# Varying an antibody Fv against the ribonuclease VapC

The target was the bacterial ribonuclease VapC: MFIDASALVAILCAETGYVTLADHLRSSGRPITSAFAIFETVMALSRKNGLSVEDGETEVRRFLVSAGIAIVAIADDESQAALAAHARFGKGRGHPAQLNMGDCFAYACARTHDVPLLFVGDDFPRTDIRLATV

The starting binder was an antibody Fv with heavy (HC) and light (LC) variable domains: VH: QVQLVQSGAEVKKPGASVKVSCKAFGYTNELALMHWVRQAPGQGLEWVGWINLYIGRTNYAQKFQGRVTMTRDTSISTAYMELSRLRSDDTAVYYCARHETPDFENIIWGQGTMVTVSS VL: DIQMTQSPSSVSASVGDRVTIACRASESILIDLNWYQQRPGKAPQLLIYAGSRLASGVPSRFSGSGSGTDFTLTINSLQPEDFATYYCQQLYDVPLTFGGGTKLEIK

Predicted starting complex, target first:
Amino acid sequence: MFIDASALVAILCAETGYVTLADHLRSSGRPITSAFAIFETVMALSRKNGLSVEDGETEVRRFLVSAGIAIVAIADDESQAALAAHARFGKGRGHPAQLNMGDCFAYACARTHDVPLLFVGDDFPRTDIRLATV
Amino acid sequence: QVQLVQSGAEVKKPGASVKVSCKAFGYTNELALMHWVRQAPGQGLEWVGWINLYIGRTNYAQKFQGRVTMTRDTSISTAYMELSRLRSDDTAVYYCARHETPDFENIIWGQGTMVTVSS
Amino acid sequence: DIQMTQSPSSVSASVGDRVTIACRASESILIDLNWYQQRPGKAPQLLIYAGSRLASGVPSRFSGSGSGTDFTLTINSLQPEDFATYYCQQLYDVPLTFGGGTKLEIK
């Protein structure tokens, strides 16, 4: 299961429905995320709660250890998958999914590792990505 | 063992304020919400709000918005709930409850603090 | 606000009986529901979290089921220590509302 930044933010900030997200996460035998998802999560904590980048990173990494979430590399395979995702579903490409750059890389990591994607919002359900939902 | 110890019972007059403390012992994880829940005599449980203990963000039930303030002092592992402009119908036992993230089975309740509002 | 309707408000039962308590949300709360036990004069204690997961140290005679709007707490083979008041609480959206409670009394 790939854990998108949107799910990490919702859990860390106790947003609506976060208990179900956290339950899905804890049910995963091998949860993974990426360096880009960490970056996006820290930026969101800074915007939402006024945390410094340093404090936000400490918080996020602490959570990753506690939840057993592994960090996977972003390599050229992911860049190719992210570009393909952008071409089909990207913001400004005429598709209703309107994926931003971070979404495209979450999509890419989920595809290259052949795992479902845990997320919040309406964008990913409008794509062909396998979703970690019931 | 994780334990929450609350401040002692309080008797207040209408229009006054009360500040209840909740001190935590035995914690190693700072990622938690502190909930405040009250129970009027012979009544059910009522959620007052929560404070995120690490980042200080709060969320209050609309009924208490403008009268309740939740704070924490991380240096002494203590959370506070202050309720102002007290009325007789604020008479209740006030509980703190700590809810860890992501370990949702880890909810620990304080012993409760009786607040009596009478003239 | 999400209303939590708990039924029955009270139940009389004997040691060894099976008891079922219902909790209904006014809108879907997915699985974001806890069950608590409260003995007279004591703080509540967690029994069930995430709709169906048994809290640590809770006897296996307690079980929770349901998702969406309809949830059930079941107590198999009642013991003397199970006579208490039971509350459900939704954790889906603020305010995190409780059901009205179910008082379980010895017959």
């Amino acid at each position: 299961m790939f854990i998108d930044a949107s799910a990490l933010v919702a859990i860390l900030c106790a947003e609506t429905g976060y208990v179900t997200l956290a339950d899905h996460l804890r049910s995963s035998g091998r949860p993974i995320t990426s360096a880009f998802a960490i970056f996006e999560t820290v930026m969101a904590l800074s915007r939402k709660n006024g945390l410094s980048v340093e404090d936000g990173e400490t918080e996020v990494r602490r959570f990753l250890v506690s939840a057993g979430i592994a960090i996977v590399a972003i390599a050229d395979d992911e860049s190719q998958a992210a570009l393909a995702a952008h071409a089909r579903f990207g913001k400004g490409r005429g598709h209703p999914a309107q994926l931003n750059m971070g979404d495209c890389f979450a999509y890419a990591c989920a595809r290259t590792h052949d795992v479902p994607l845990l997320f919040v919002g309406d964008d990913f359900p409008r794509t062909d990505i396998r979703l970690a939902t019931v | 063992q994780v334990q929450l110890v609350q401040s002692g019972a309080e008797v207040k007059k209408p229009g006054a304020s009360v500040k209840v403390s909740c001190k935590a012992f035995g914690y190693t994880n700072e990622l938690a919400l502190m909930h405040w829940v009250r129970q009027a005599p012979g009544q059910g449980l009522e959620w007052v709000g929560w404070i995120n203990l690490y980042i200080g963000r709060t969320n209050y039930a609309q009924k208490f918005q403008g009268r309740v303030t939740m704070t924490r002092d991380t240096s002494i592992s203590t959370a506070y709930m202050e309720l102002s402009r007290l009325r007789s119908d604020d008479t209740a036992v006030y509980y703190c409850a700590r809810h860890e993230t992501p370990d949702f089975e880890n909810i620990i309740w304080g012993q409760g603090t009786m607040v009596t509002v009478s003239s | 606000d999400i209303q939590m309707t708990q039924s029955p408000s009270s139940v009389s039962a004997s040691v060894g009986d099976r008891v079922t308590i219902a909790c209904r949300a006014s809108e879907s709360i997915l699985i974001d529901l806890n069950w608590y036990q409260q003995r007279p004069g004591k703080a509540p204690q967690l029994l069930i979290y995430a709709g169906s997961r048994l809290a640590s140290g809770v006897p296996s005679r307690f079980s929770g089921s349901g998702s969406g709007t309809d949830f059930t707490l079941t107590i198999n083979s009642l013991q003397p220590e199970d006579f208490a008041t039971y509350y459900c609480q939704q954790l889906y959206d603020v305010p995190l509302t409780f059901g009205g409670g179910t008082k379980l009394e010895i017959k």

Residues are numbered sequentially along each chain, not by an antibody scheme. Binder residues carry the prefix HC or LC; all others belong to the target. Structures and binding effects alike were computed with a model, not measured.

The site spanned several helices and adjoining loops. The LC covered target Thr16, Gly17, Val19, Thr20 and Asp23, mixing hydrogen bonds and a salt bridge with packing. The HC set mostly nonpolar side chains against Ala14, Val19, Ala22, Asn49, Leu51, Glu59 and Phe63. Each trial was compared with the parent, the best design up to that point.

## Trial 1: HC N52L

HC N52L, in CDR-H2, ranked higher than the starting design and became the parent. The asparagine had only grazed target Leu12, whereas the leucine packed against Cys13. HC Tyr54 also gained a hydrogen bond to the Leu12 backbone, and HC Pro102 reached Ala67. Leucine may have helped by covering the cysteine without burying a polar amide.

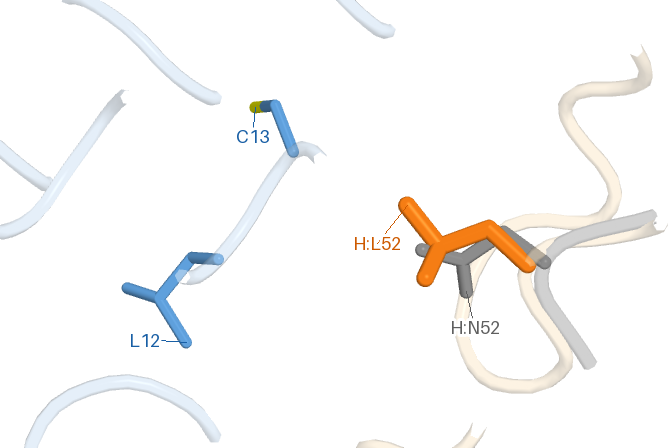
HC N52L beside target Leu12 and Cys13, with the old side chain gray, the new one orange and target residues blue. Each close-up shows one of several predicted models, with close polar atoms joined by dashes; the text counts only contacts that most of the models share.

## Trial 2: LC I31L, D32E and Y92F

Together, LC I31L and D32E in CDR-L1 and Y92F in CDR-L3 ranked far lower, so the parent stayed. In the parent, LC Ile31 lay against target Thr20 and Asp23, LC Asp32 hydrogen-bonded to the side chain and backbone of Thr20, and LC Tyr92 covered Thr16 and Gly17. The variant could not be placed reliably on the target. A longer glutamate might have disrupted the bonds to Thr20, but no single change could be blamed.

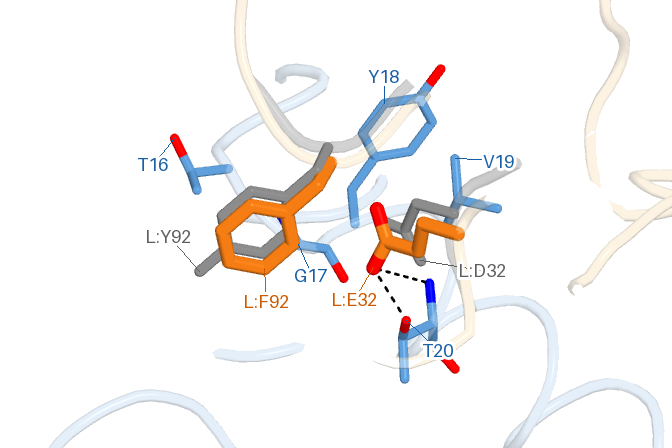
LC D32E and Y92F with target residues Thr16 through Thr20.

## Trial 3: HC R57G

HC R57G, in CDR-H2, ranked about level with the parent and was not kept. The arginine's hydrogen bond to target Asn49 gave way to a faint touch. HC Tyr54 traded packing against Glu59 for Leu12, and HC Leu31 lost Phe63. The bond to Asn49 was apparently worth little, as is common where water can substitute.

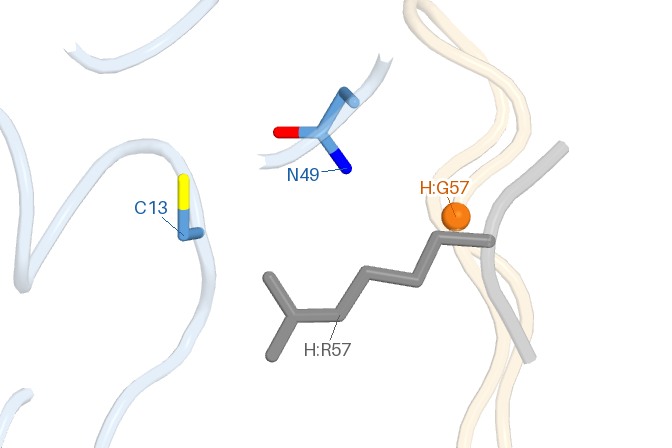
HC R57G near target Cys13 and Asn49.

## Trial 4: LC L30R

With LC L30R in CDR-L1, the design underperformed in silico and was set aside. Both leucine and arginine rested against target Thr20, so the contacts did not explain the drop. One possible cost was bringing a charge to the interface without a partner.

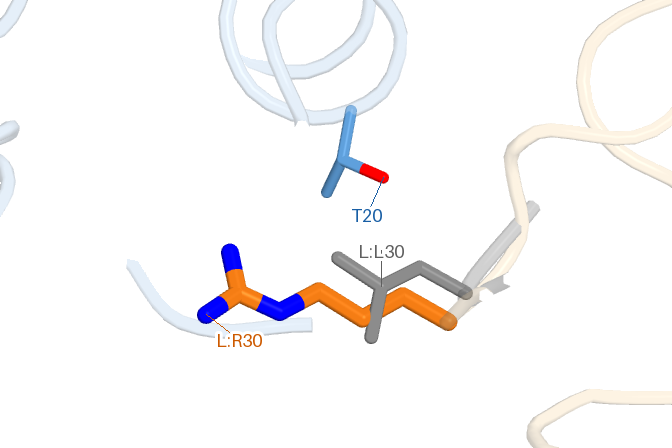
LC L30R beside target Thr20.

## Trial 5: LC L30I

LC L30I also ranked lower and was dropped. Where leucine had packed against target Thr20, isoleucine only brushed it. The two are equal in size, but isoleucine branches closer to the backbone, which suggested that shape mattered here as well as nonpolar character.

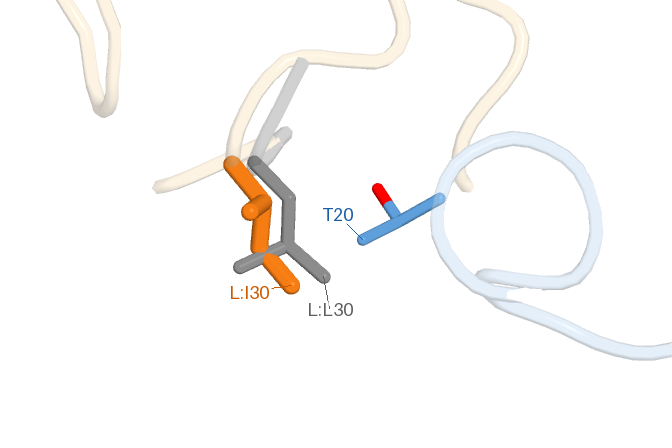
LC L30I beside target Thr20.

## Trial 6: HC Y54L, HC H99Y and LC D93Y

Combining HC Y54L (CDR-H2), HC H99Y (CDR-H3) and LC D93Y (CDR-L3) gave a design that ranked far below the parent, which was retained. Beforehand, HC Tyr54 had bonded to the target's Leu12 backbone and leaned on Glu59, HC His99 had grazed Tyr18, and LC Asp93 had hydrogen-bonded to Thr16. No dependable binding pose emerged for the variant. Lost hydrogen bonds and added bulk were both plausible causes.

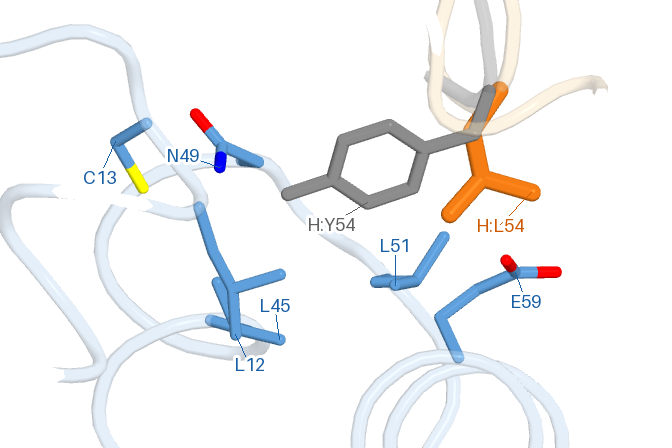
HC Y54L, laid onto the parent's pose, among target Leu12, Cys13, Leu45, Asn49, Leu51 and Glu59.

## Trial 7: HC W50N, HC Y54V and LC Y92H

HC W50N and Y54V, both in CDR-H2, underperformed in silico alongside LC Y92H and were not carried forward. HC Trp50 had covered target Ala14, while asparagine found no stable contact. HC Val54 lost the Leu12 hydrogen bond and Glu59 packing, and barely reached Leu51. LC His92 kept Thr16 and the backbone bond to Gly17 but no longer packed against that glycine. All three side chains shrank, so reduced coverage was a likely shared cost.

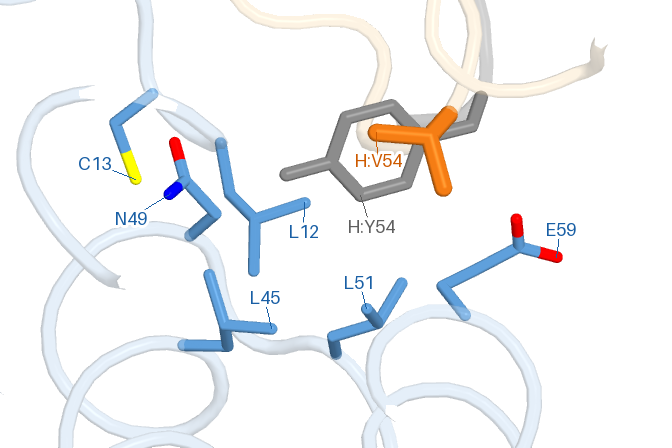
HC Y54V among target Leu12, Cys13, Leu45, Asn49, Leu51 and Glu59.

## Trial 8: HC T101L

HC T101L, in CDR-H3, outperformed the parent in silico by a wide margin and was carried forward with HC N52L. Threonine had only skimmed target Ile11 and Tyr18; leucine packed against Leu12 and Tyr18. A longer side chain with no hydroxyl to bury probably filled this hydrophobic patch better.

Elsewhere, HC Tyr54 gained packing against Leu12, and HC Arg57 met Cys13 and bonded to its backbone. HC Ile55, HC Pro102 and HC Phe104 lost their packing against Leu51, Ala67 and Tyr18, respectively.

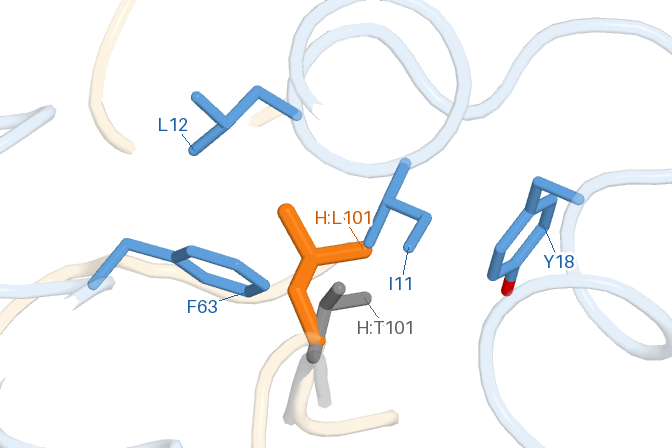
HC T101L with target Ile11, Leu12, Tyr18 and Phe63.

## Trial 9: HC H99Y, LC I31E and LC Y92F

The variant carrying HC H99Y, LC I31E and LC Y92F ranked lower and was discarded. In this parent HC His99 hydrogen-bonded to target Tyr18, but tyrosine made no lasting contact. LC Glu31 barely met Thr20, whereas isoleucine had packed against both Thr20 and Asp23, whose negative charge may have repelled the glutamate. LC Phe92 preserved the contacts with Thr16 and Gly17, making the other two changes likelier causes, though neither was isolated.

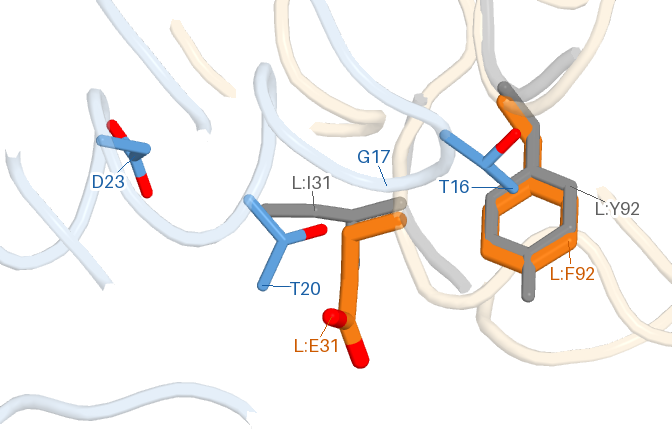
LC Y92F and I31E with target Thr16, Gly17, Thr20 and Asp23.

## Trial 10: HC L52T, Y54H and F104I

HC L52T, Y54H and F104I left the ranking essentially unchanged, and the parent stood. HC Thr52 gave up target Cys13. HC His54 kept the packing and backbone bond at Leu12 but lost Leu51 and Glu59. In CDR-H3, HC Ile104 held Val19 and Asp23 without phenylalanine's reach to Ala22 and Arg26, and HC Glu105 lost its salt bridge to Arg26. New packing elsewhere, against Ala14, Leu25 and Leu51, may have offset the losses.

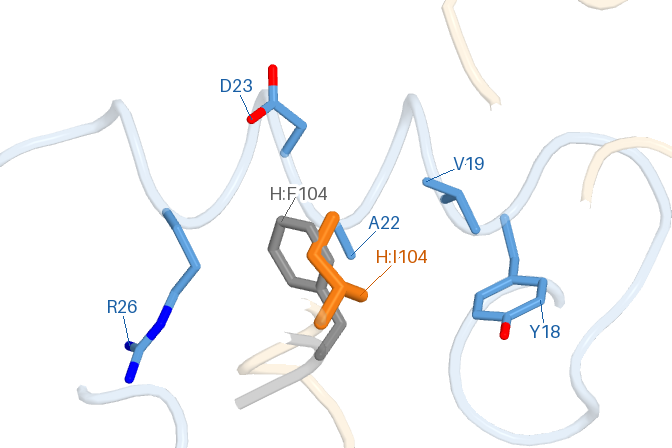
HC F104I with target Tyr18, Val19, Ala22, Asp23 and Arg26.

## Trial 11: HC L31F

HC L31F, in CDR-H1, ranked far lower, leaving the parent in place. Phenylalanine kept leucine's contacts with target Arg62 and Phe63 and added Leu12 and Glu59. Around it, however, HC Leu101 lost Leu12, HC Tyr54 lost Leu51 and HC Pro102 lost Ser66. HC Glu30 gained a salt bridge to Arg62 but approached the like-charged Glu59. The ring may have crowded its neighbours, although the contacts did not clearly account for so large a drop.

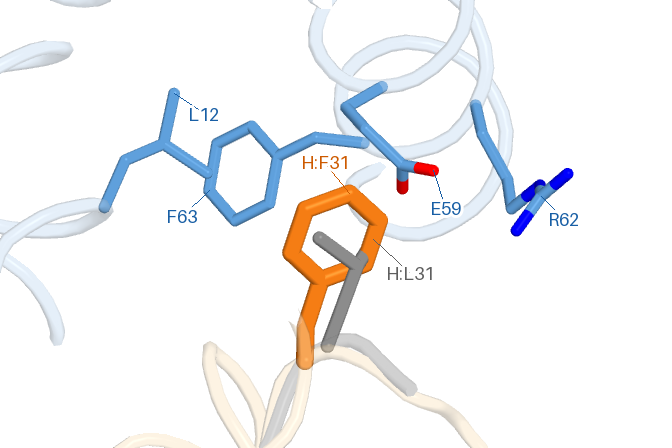
HC L31F with target Leu12, Glu59, Arg62 and Phe63.

## Trial 12: HC L31F, P102I and F104L

HC L31F, joined by P102I and F104L in CDR-H3, outperformed the parent in silico, and all three were kept. HC Pro102 had touched target Phe63 and Ser66; isoleucine spanned Ile11, Ala22, Leu25, Arg26 and Phe63. HC Phe31 added Leu12 and Ser66 to leucine's contacts, while HC Leu104 retained Val19, Ala22 and Asp23 but released Arg26. HC Asn29 gained a hydrogen bond to Ser66.

HC Glu30 again approached Glu59 and Arg62, and HC Leu101 again lost Leu12, so those shifts did not rule out a gain. Since HC L31F alone had ranked far lower, one or both CDR-H3 changes presumably accommodated or outweighed the ring.

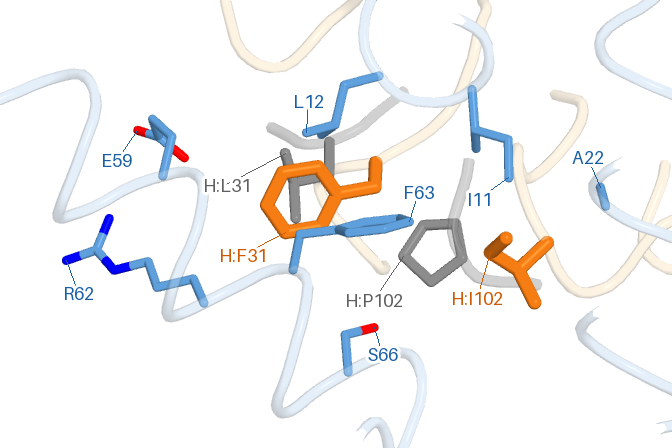
HC P102I and L31F with target Ile11, Leu12, Ala22, Glu59, Arg62, Phe63 and Ser66.

## Trial 13: HC L101D

HC L101D underperformed the new parent in silico and was not adopted. Leucine had packed against target Ile11 and Tyr18, whereas aspartate only grazed them and Ala22. Neighbouring HC Ile102 also lost Ile11, though it gained Ala67. A short carboxylate is costly to remove from water and probably suited this nonpolar patch poorly.

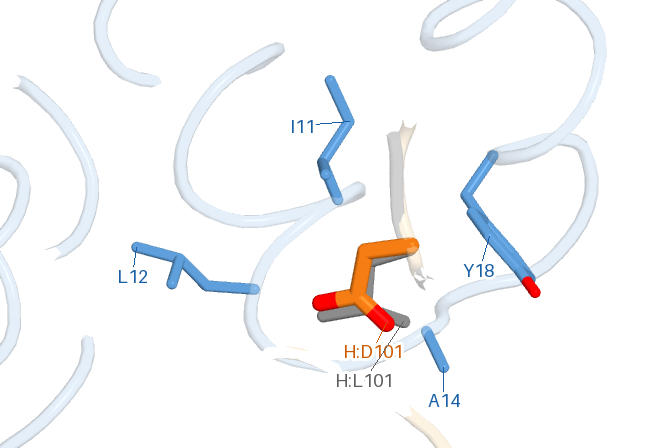
HC L101D with target Ile11, Leu12, Ala14 and Tyr18.

## Trial 14: HC L101M

With HC L101M the design ranked on a par with the parent, so leucine remained. Methionine kept target Tyr18 and exchanged Ile11 for Leu12 and Ala14. Taken with threonine and aspartate, this suggested that the position needed nonpolar reach more than one exact shape.

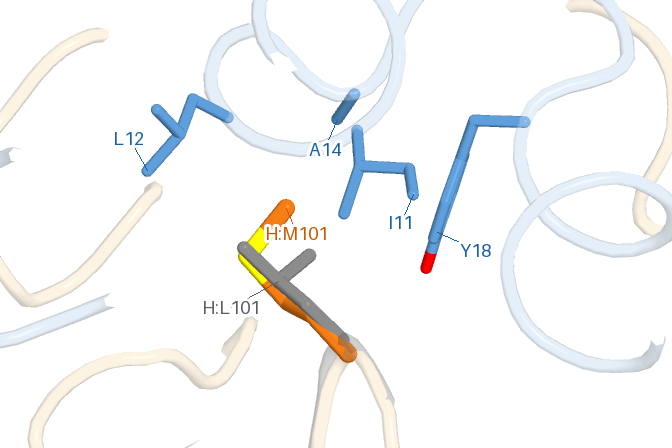
HC L101M with target Ile11, Leu12, Ala14 and Tyr18.

## The final design and the target's preferences

The best design came from trial 12 and ranked far higher than the start, with a confidently predicted interface. It carried HC L31F, N52L, T101L, P102I and F104L.

Its sequence was: VH: QVQLVQSGAEVKKPGASVKVSCKAFGYTNEFALMHWVRQAPGQGLEWVGWILLYIGRTNYAQKFQGRVTMTRDTSISTAYMELSRLRSDDTAVYYCARHELIDLENIIWGQGTMVTVSS VL: DIQMTQSPSSVSASVGDRVTIACRASESILIDLNWYQQRPGKAPQLLIYAGSRLASGVPSRFSGSGSGTDFTLTINSLQPEDFATYYCQQLYDVPLTFGGGTKLEIK

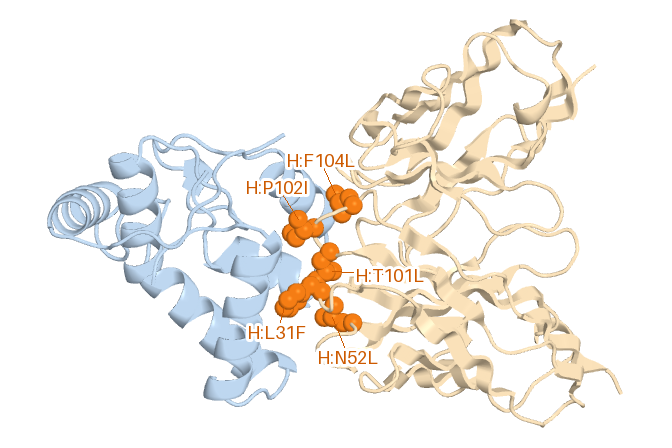
The final complex, with the target pale blue, the binder pale orange and the side chains that differ from the start as orange spheres.

The predictions favored a nonpolar CDR-H3 surface. The clearest preference was leucine or methionine at HC 101, against target Tyr18, over threonine or aspartate. HC Ile102 and HC Leu104, covering the helix around Ala22, were favored as a set with HC Phe31. In CDR-H2, leucine at HC 52 was preferred to asparagine, and combined changes hinted that HC 54 needed a ring able to hydrogen-bond to the Leu12 backbone.

On the LC, the predictions favored keeping Leu30 against target Thr20. Less directly, they supported LC Ile31 and LC Asp32 at the same threonine, and LC Tyr92 and LC Asp93 on the Thr16–Gly17 loop. They argued against aspartate at HC 101, arginine or isoleucine at LC 30, and phenylalanine at HC 31 without the accompanying CDR-H3 changes.